# Fitting a minibinder to a Methylophaga exonuclease domain

The surface this binder covers mixes acidic loops and strands with helices bearing aromatic and aliphatic side chains. It belongs to an exonuclease domain-containing protein from Methylophaga, and the binder is an 80-residue, four-helix design. All structures and binding effects here are computed, and none is measured.

Target sequence: MSQLPIFLDFEASSLSYKSHPIEVAWSDTTGKIVSFLIKPEPSWTDWDEYAEKSIHLISREKLINEGFPAGMVIEKMTQALNDSKVYTSDASFDSMWCQKLFDCDPISKSLPFQFGDFHSLLENHFGVEGMPSKSTMLITQKRVRKDIGMRHRAAADVQYLRDLYISLISGY

Starting binder: MSEIEKYKAITAKLPKSEEILMELARKAPSGEELLELIKKNFSLEEFFEFLEDIAYWKISSGGTPFRYLAEIYERWKEEE

Predicted structure:
Amino acid sequence: MSQLPIFLDFEASSLSYKSHPIEVAWSDTTGKIVSFLIKPEPSWTDWDEYAEKSIHLISREKLINEGFPAGMVIEKMTQALNDSKVYTSDASFDSMWCQKLFDCDPISKSLPFQFGDFHSLLENHFGVEGMPSKSTMLITQKRVRKDIGMRHRAAADVQYLRDLYISLISGY
Amino acid sequence: MSEIEKYKAITAKLPKSEEILMELARKAPSGEELLELIKKNFSLEEFFEFLEDIAYWKISSGGTPFRYLAEIYERWKEEE
Repeated sequence: MSQLPIFLDFEASSLSYKSHPIEVAWSDTTGKIVSFLIKPEPSWTDWDEYAEKSIHLISREKLINEGFPAGMVIEKMTQALNDSKVYTSDASFDSMWCQKLFDCDPISKSLPFQFGDFHSLLENHFGVEGMPSKSTMLITQKRVRKDIGMRHRAAADVQYLRDLYISLISGY
Repeated sequence: MSEIEKYKAITAKLPKSEEILMELARKAPSGEELLELIKKNFSLEEFFEFLEDIAYWKISSGGTPFRYLAEIYERWKEEE
């Protein structure tokens, strides 16, 4: 099997511009998924209880007690993703959270990889004229989502993108 | 209006509606405040149609922002 694209997702304290990342996950070129809870930096004070209770289901206490220091997560991401194109469902939000994380690096705040749009990845593969039909897209999305058990975490979102990509490329 | 004409009208509004919605999401300090801001800018039907179009057009129904907005839609629908 050829190499898979790298998929990535963040969970965050809220959608606001004051938000901070709380979890990151990505899949490597073999399709293996890794994830890290991110310990809040002292200045990261944004917390939306609605997001906690309805969206990510991760308490701030869990992040404080079990999260990895931002510096360690930055190191892991850099080692795994350096010079890569990383695909996400919404690069504008994920890049915002990613930059917030990398701003914690005391030396370099530049991201060592580039974000790409999932839709553009499909267009590059199929060409505009070869894109799957609307009905094929919706059926495949529904099927892949049905198979995913944990829906509130970054790893589940990454699994969704990976499995959707594989399904579409395989000719579903 | 035909199904094709309805679809074209929705998709012609989608870039501006998405821009407005994402700006509201970035400005709102909480999901409760975001819900109230969305109510001021959309009807429930318009919001649903927008979410459906995002799922199709961006192929991103599993992403964190979409999941957040979908949960807000469900909450609004329950309030009726």

Each variant is built on, and compared with, the best design so far, called the baseline. Edits are always to the binder.

## S30E and R67H

What happens with glutamate in the loop before helix 2 and histidine in helix 4? The variant scores far below the baseline, with no reliable binding mode.

Binder S30 only grazes target D48, but R67 forms salt bridges with target E11 and D157 and hydrogen bonds to the backbone of I55 and R151. Histidine, shorter and mostly neutral, probably cannot replace it, though the glutamate might also be repelled by target D48.

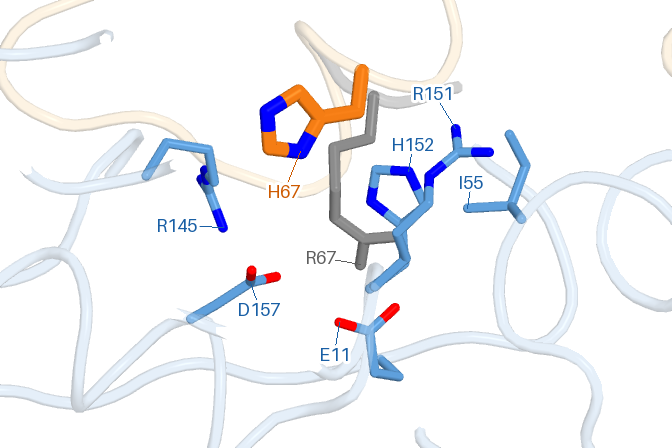
R67H near target E11, R151 and D157, with the old side chain gray, the new one orange and target residues blue. In every panel, a dashed line is a polar contact in that particular model; a bond that most other predictions lack is treated as absent in the text.

## G31D, A55M and I59L

Is there room for aspartate in helix 2, methionine in helix 3 and leucine in the following loop? The modelled interaction gets much weaker, and the binder cannot be placed with confidence.

In the baseline, binder G31 and A55 make backbone hydrogen bonds to target D48 and Q141, respectively, while I59 rests against target F118, H119, L122 and M137. Charge repulsion or crowding could be responsible, but no edit can be singled out.

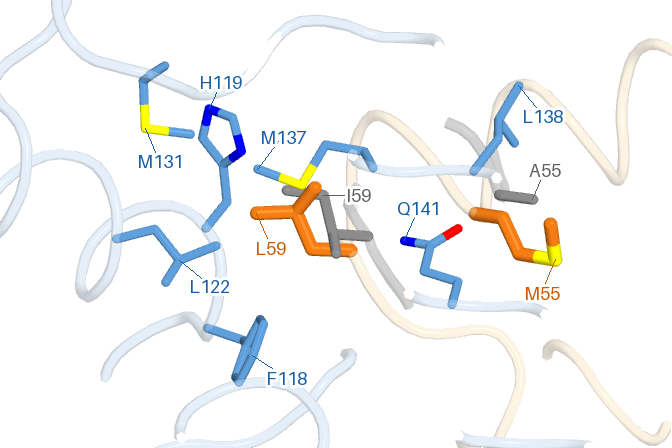
I59L and A55M among target F118, L122, M137 and Q141.

## S30N and E71D

How about asparagine before helix 2 and a shorter acid in helix 4? The pair is predicted to stabilize the complex and joins the baseline.

Binder N30, like the serine, hardly meets target D48. E71 bonds to target Y50 through backbone and lies against S54 and I55; D71 both hydrogen-bonds to and packs against Y50, keeping I55. Binder T64 and P65 also gain packing. A closer fit around the tyrosine may contribute.

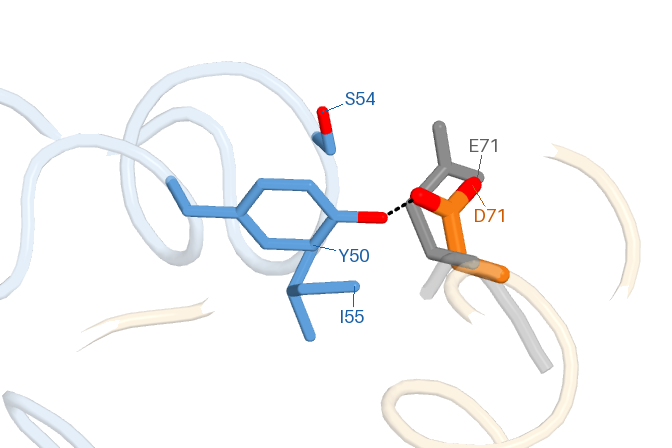
E71D beside target Y50, S54 and I55.

## K27F and G31Y

Do aromatic rings help in helices 1 and 2? This variant is expected to be a weaker binder and is dropped.

Binder K27 brushes target Y17, whereas F27 finds no lasting partner. Y31 engages target D48 and Y50, which glycine now scarcely reaches, but contacts with target E129, L138 and E11 disappear elsewhere. Local gains may come at the expense of the overall fit.

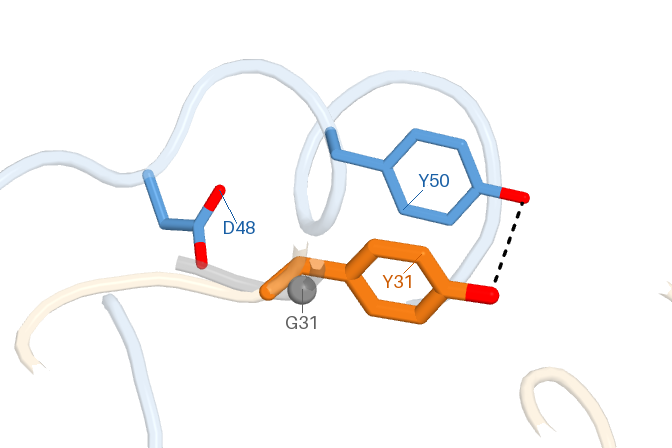
G31Y next to target D48 and Y50.

## Y56Q, S60Q and Y68E

What if helices 3 and 4 each trade a tyrosine for a polar residue, and the loop between them gains a glutamine? The result scores far below the baseline.

Binder Y56 covers target S133, K134 and M137, while Q56 keeps only K134. Q60 loses the serine's contact with target S89. Binder E68 still touches target L15, Y50 and I55, but puts a negative charge beside D48, previously the tyrosine's hydrogen-bond partner. Lost packing and repulsion plausibly add up.

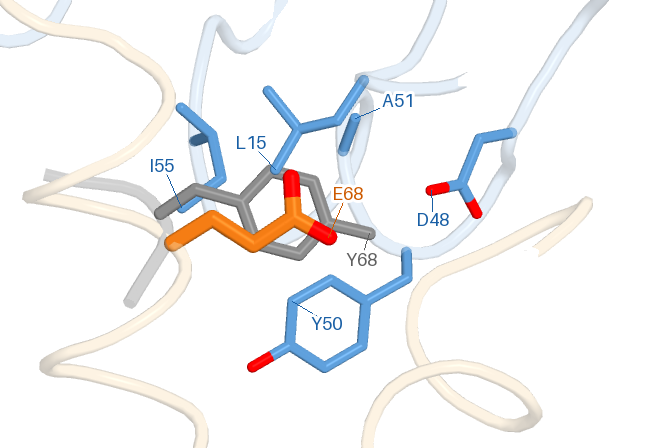
Y68E among target L15, D48, Y50 and I55.

## I59G and S61Q

Can the loop after helix 3 take a glycine and a glutamine? The modelled interaction gets stronger, and both edits carry forward.

Binder G59 gives up isoleucine's hydrophobic contacts and makes a backbone hydrogen bond to target Q141. Q61, like the serine, bonds to target Q141 and Y160, and adds packing on Q141. Binder S60 moves from target S89 to F118, and K58 gains a backbone bond with target H119. Glycine's flexibility may let the loop settle differently.

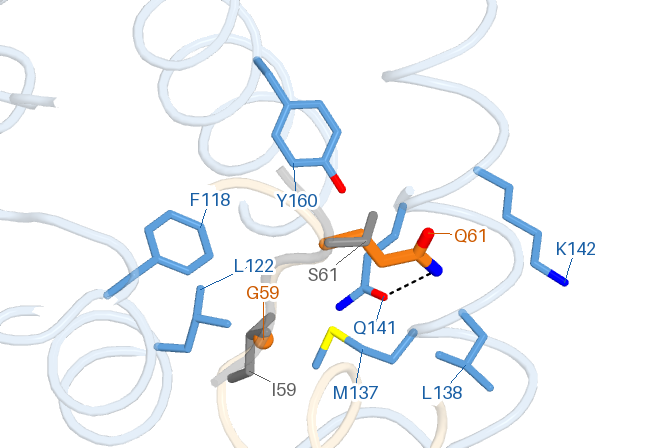
I59G and S61Q near target F118, Q141 and Y160.

## I4A, E18Y and R67K

What follows from alanine and tyrosine in helix 1, with lysine in helix 4? The variant scores above the baseline and replaces it.

Binder A4 retains isoleucine's contact with target E129. E18 sits near the like-charged target D90, whereas Y18 packs against it and forms a hydrogen bond. Binder K67 preserves arginine's salt bridges to target E11 and D157. Relieving repulsion while keeping that positive charge is a reasonable explanation, although the edits are not tested separately.

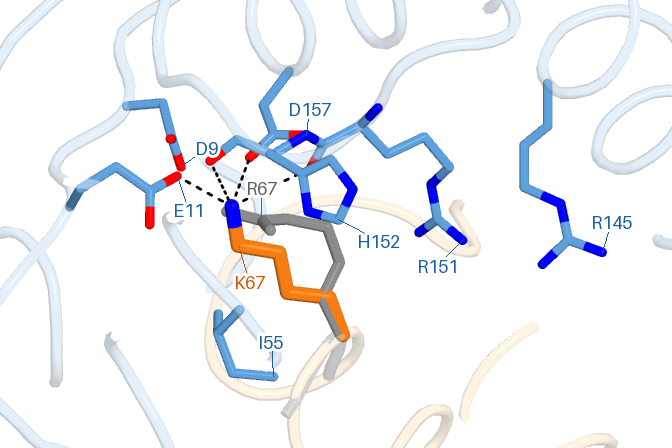
R67K among target E11, R151, H152 and D157.

## E32Y and Y68F

Does adding a ring in helix 2 and removing a hydroxyl in helix 4 matter? The pair scores about level with the baseline, which stays.

Binder position 32 leans on target Y50 with either side chain. Y68 by now has no hydrogen bond to target D48, and F68 keeps its packing on target L15, A51 and I55 while adding Y50. The hydroxyl appears dispensable.

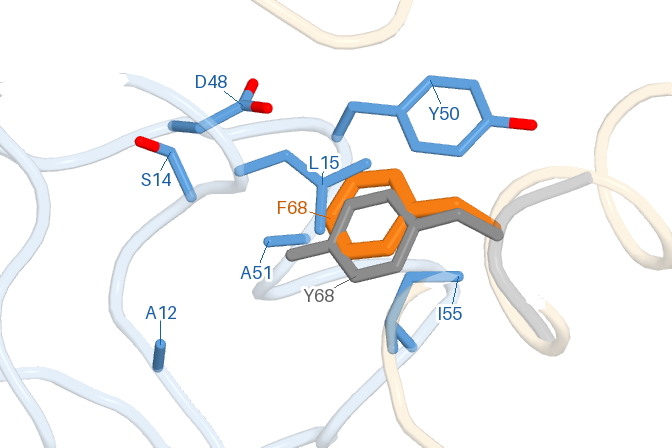
Y68F beside target L15, Y50, A51 and I55.

## R26F and Y68F

And if Y68F comes with phenylalanine in helix 1? The combination is predicted to destabilize the complex.

Binder R26 hydrogen-bonds to target S92 and, backbone to backbone, to Y17. F26 loses both bonds, packing on target F93 and M96, and the start of helix 1 sheds contacts. Since F68 keeps the tyrosine's packing, suspicion falls on R26F.

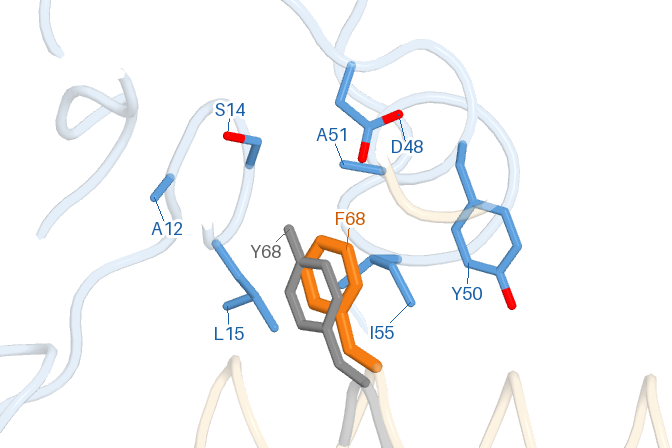
Y68F with target S14, L15, A51 and I55.

## I54Y and Y68F

Would tyrosine in helix 3 be a better companion? Predicted binding is essentially unchanged, so neither edit is kept.

Binder I54 has no consistent partner, while Y54 hydrogen-bonds to target D90. However, binder K58 loses its salt bridge to that aspartate, so one interaction may simply replace another. F68 again holds its hydrophobic patch.

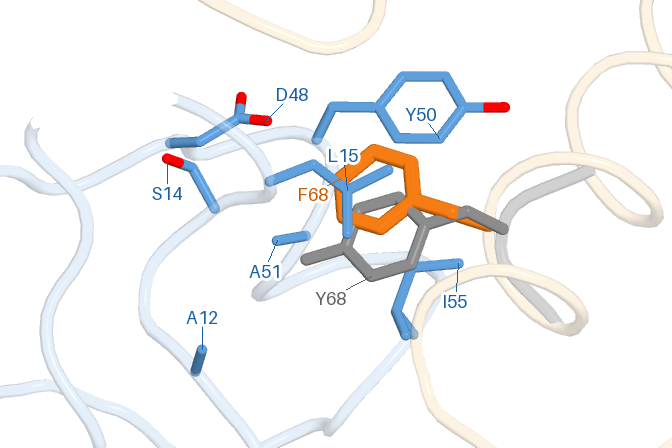
Y68F near target L15, Y50 and I55.

## K58A and Y68F

What about pairing Y68F with alanine in helix 3? The modelled interaction gets weaker.

Binder K58 supplies the salt bridge to target D90 and a backbone bond with H119; A58 merely skims target F118. Binder A4 and Y7 lose contacts too. F68 packs much as before, making the missing lysine the likelier cause.

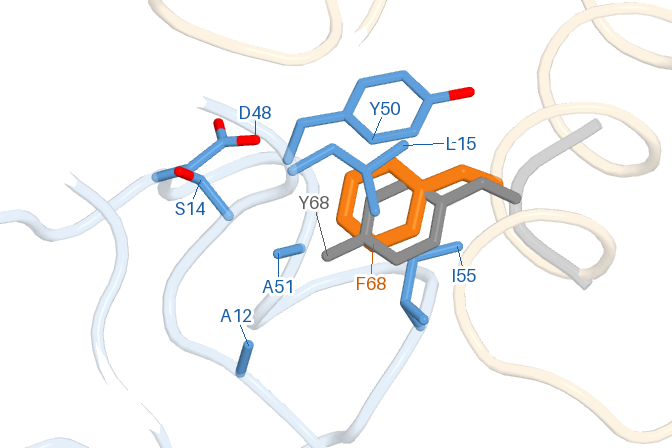
Y68F alongside target S14, L15 and A51.

## A25Y and R26Y

Can helix 1 carry two adjacent tyrosines? This design is expected to be a weaker binder than the baseline.

Binder Y25 extends alanine's contact with target L15 to F93. Y26, though, loses arginine's hydrogen bonds and only grazes target Y17, while binder E23 also loses its bond to that residue. The extra packing apparently fails to compensate.

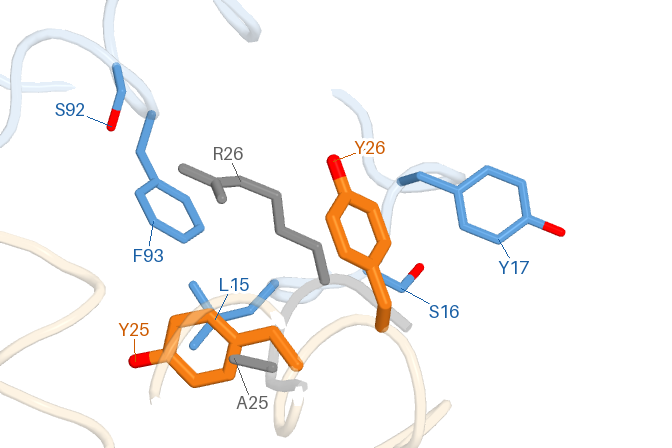
R26Y and A25Y near target L15, Y17, S92 and F93.

## K8R and Y68F

Does swapping one basic residue for another in helix 1 make a difference alongside Y68F? The variant scores about the same, and the baseline stands.

Binder K8 touches target V128 and forms a salt bridge with E129; R8 sustains neither. F68 keeps its usual packing. That bridge may matter little, or new hydrogen bonds from binder K58 and S60 to target S89 may offset its loss.

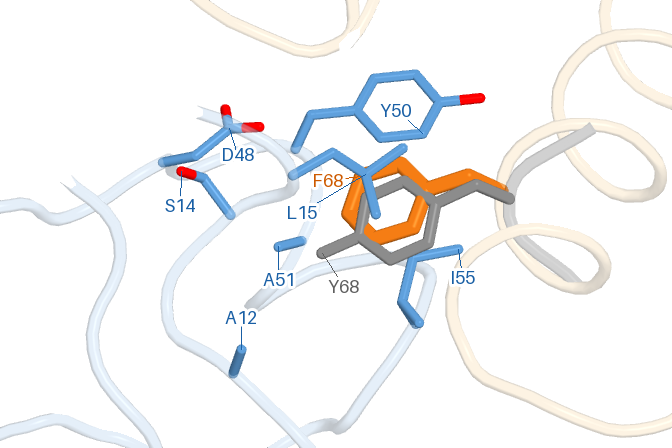
Y68F among target L15, Y50, A51 and I55.

## E3D and E32Y

What does a shorter acid in helix 1 do together with tyrosine in helix 2? The modelled interaction barely changes, and the edits are left behind.

Binder position 3 still touches target S133, and position 32 still meets target Y50. Both sites seem tolerant of these substitutions.

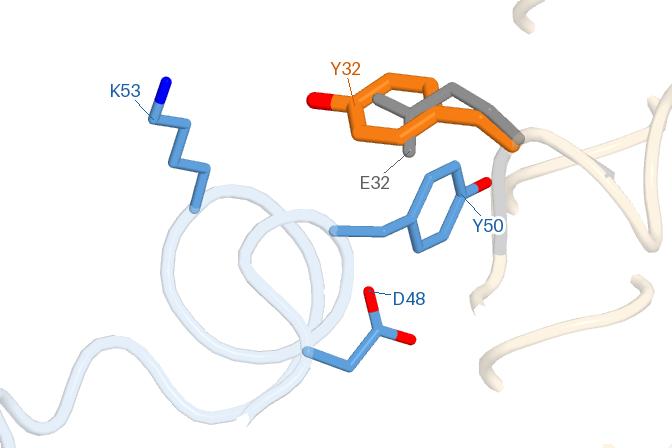
E32Y near target D48, Y50 and K53.

## R26F, W57Y and G59A

How do ring substitutions in helices 1 and 3 fare with alanine in the loop? They are predicted to destabilize the complex severely.

Binder F26 keeps the backbone bond with target Y17 this time, but again loses S92. Binder Y57 gains a backbone bond to target H119, which tryptophan hardly reaches. A59 exchanges glycine's bond to target Q141 for packing on F118, and the start of helix 1 loses contacts. A disturbed loop may compound the loss of arginine.

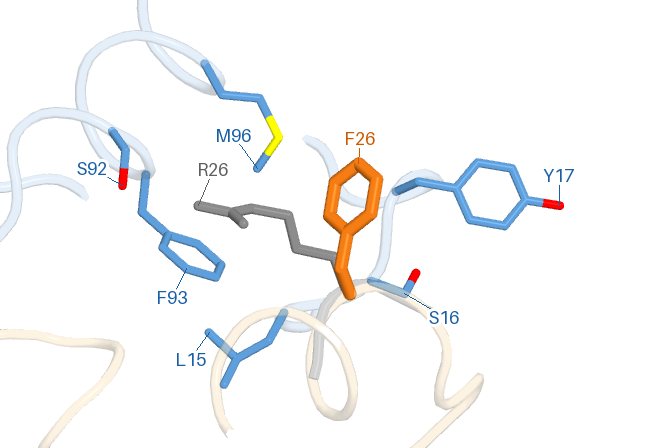
R26F near target Y17, S92 and M96.

## What this target wants

The best design carries I4A, E18Y, S30N, I59G, S61Q, R67K and E71D. It scores far above the start, with a confidently predicted interface.

Final binder: MSEAEKYKAITAKLPKSYEILMELARKAPNGEELLELIKKNFSLEEFFEFLEDIAYWKGSQGGTPFKYLADIYERWKEEE

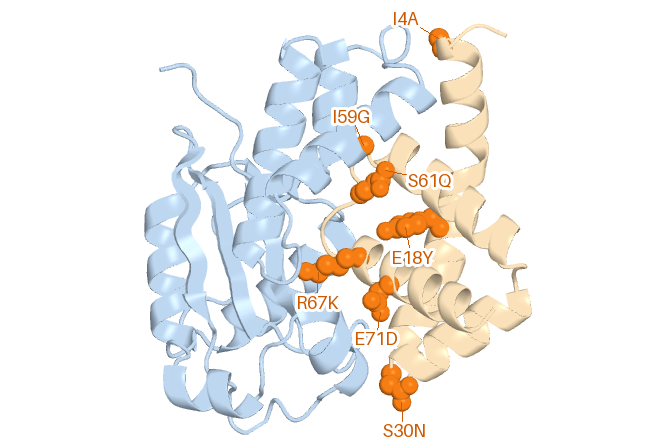
The final complex, with the target pale blue, the binder pale orange and side chains that differ from the start as orange spheres.

Because the edits come in groups, individual preferences remain inferences. The predictions favor positive charge facing the target's acids: binder K67 at target E11 and D157, and binder K58 at target D90, where neutral Y18 also fits. They favor arginine at binder position 26, bonding to target Y17 and S92, and binder G59 and Q61 against target Q141.

For packing, they favor tyrosine at binder position 56 over target K134 and M137, either tyrosine or phenylalanine at 68 over target L15 and I55, and binder D71 beside target Y50. They argue against acids near target D48 or D90, rings at binder position 26, histidine at 67, and aspartate or tyrosine in place of binder G31.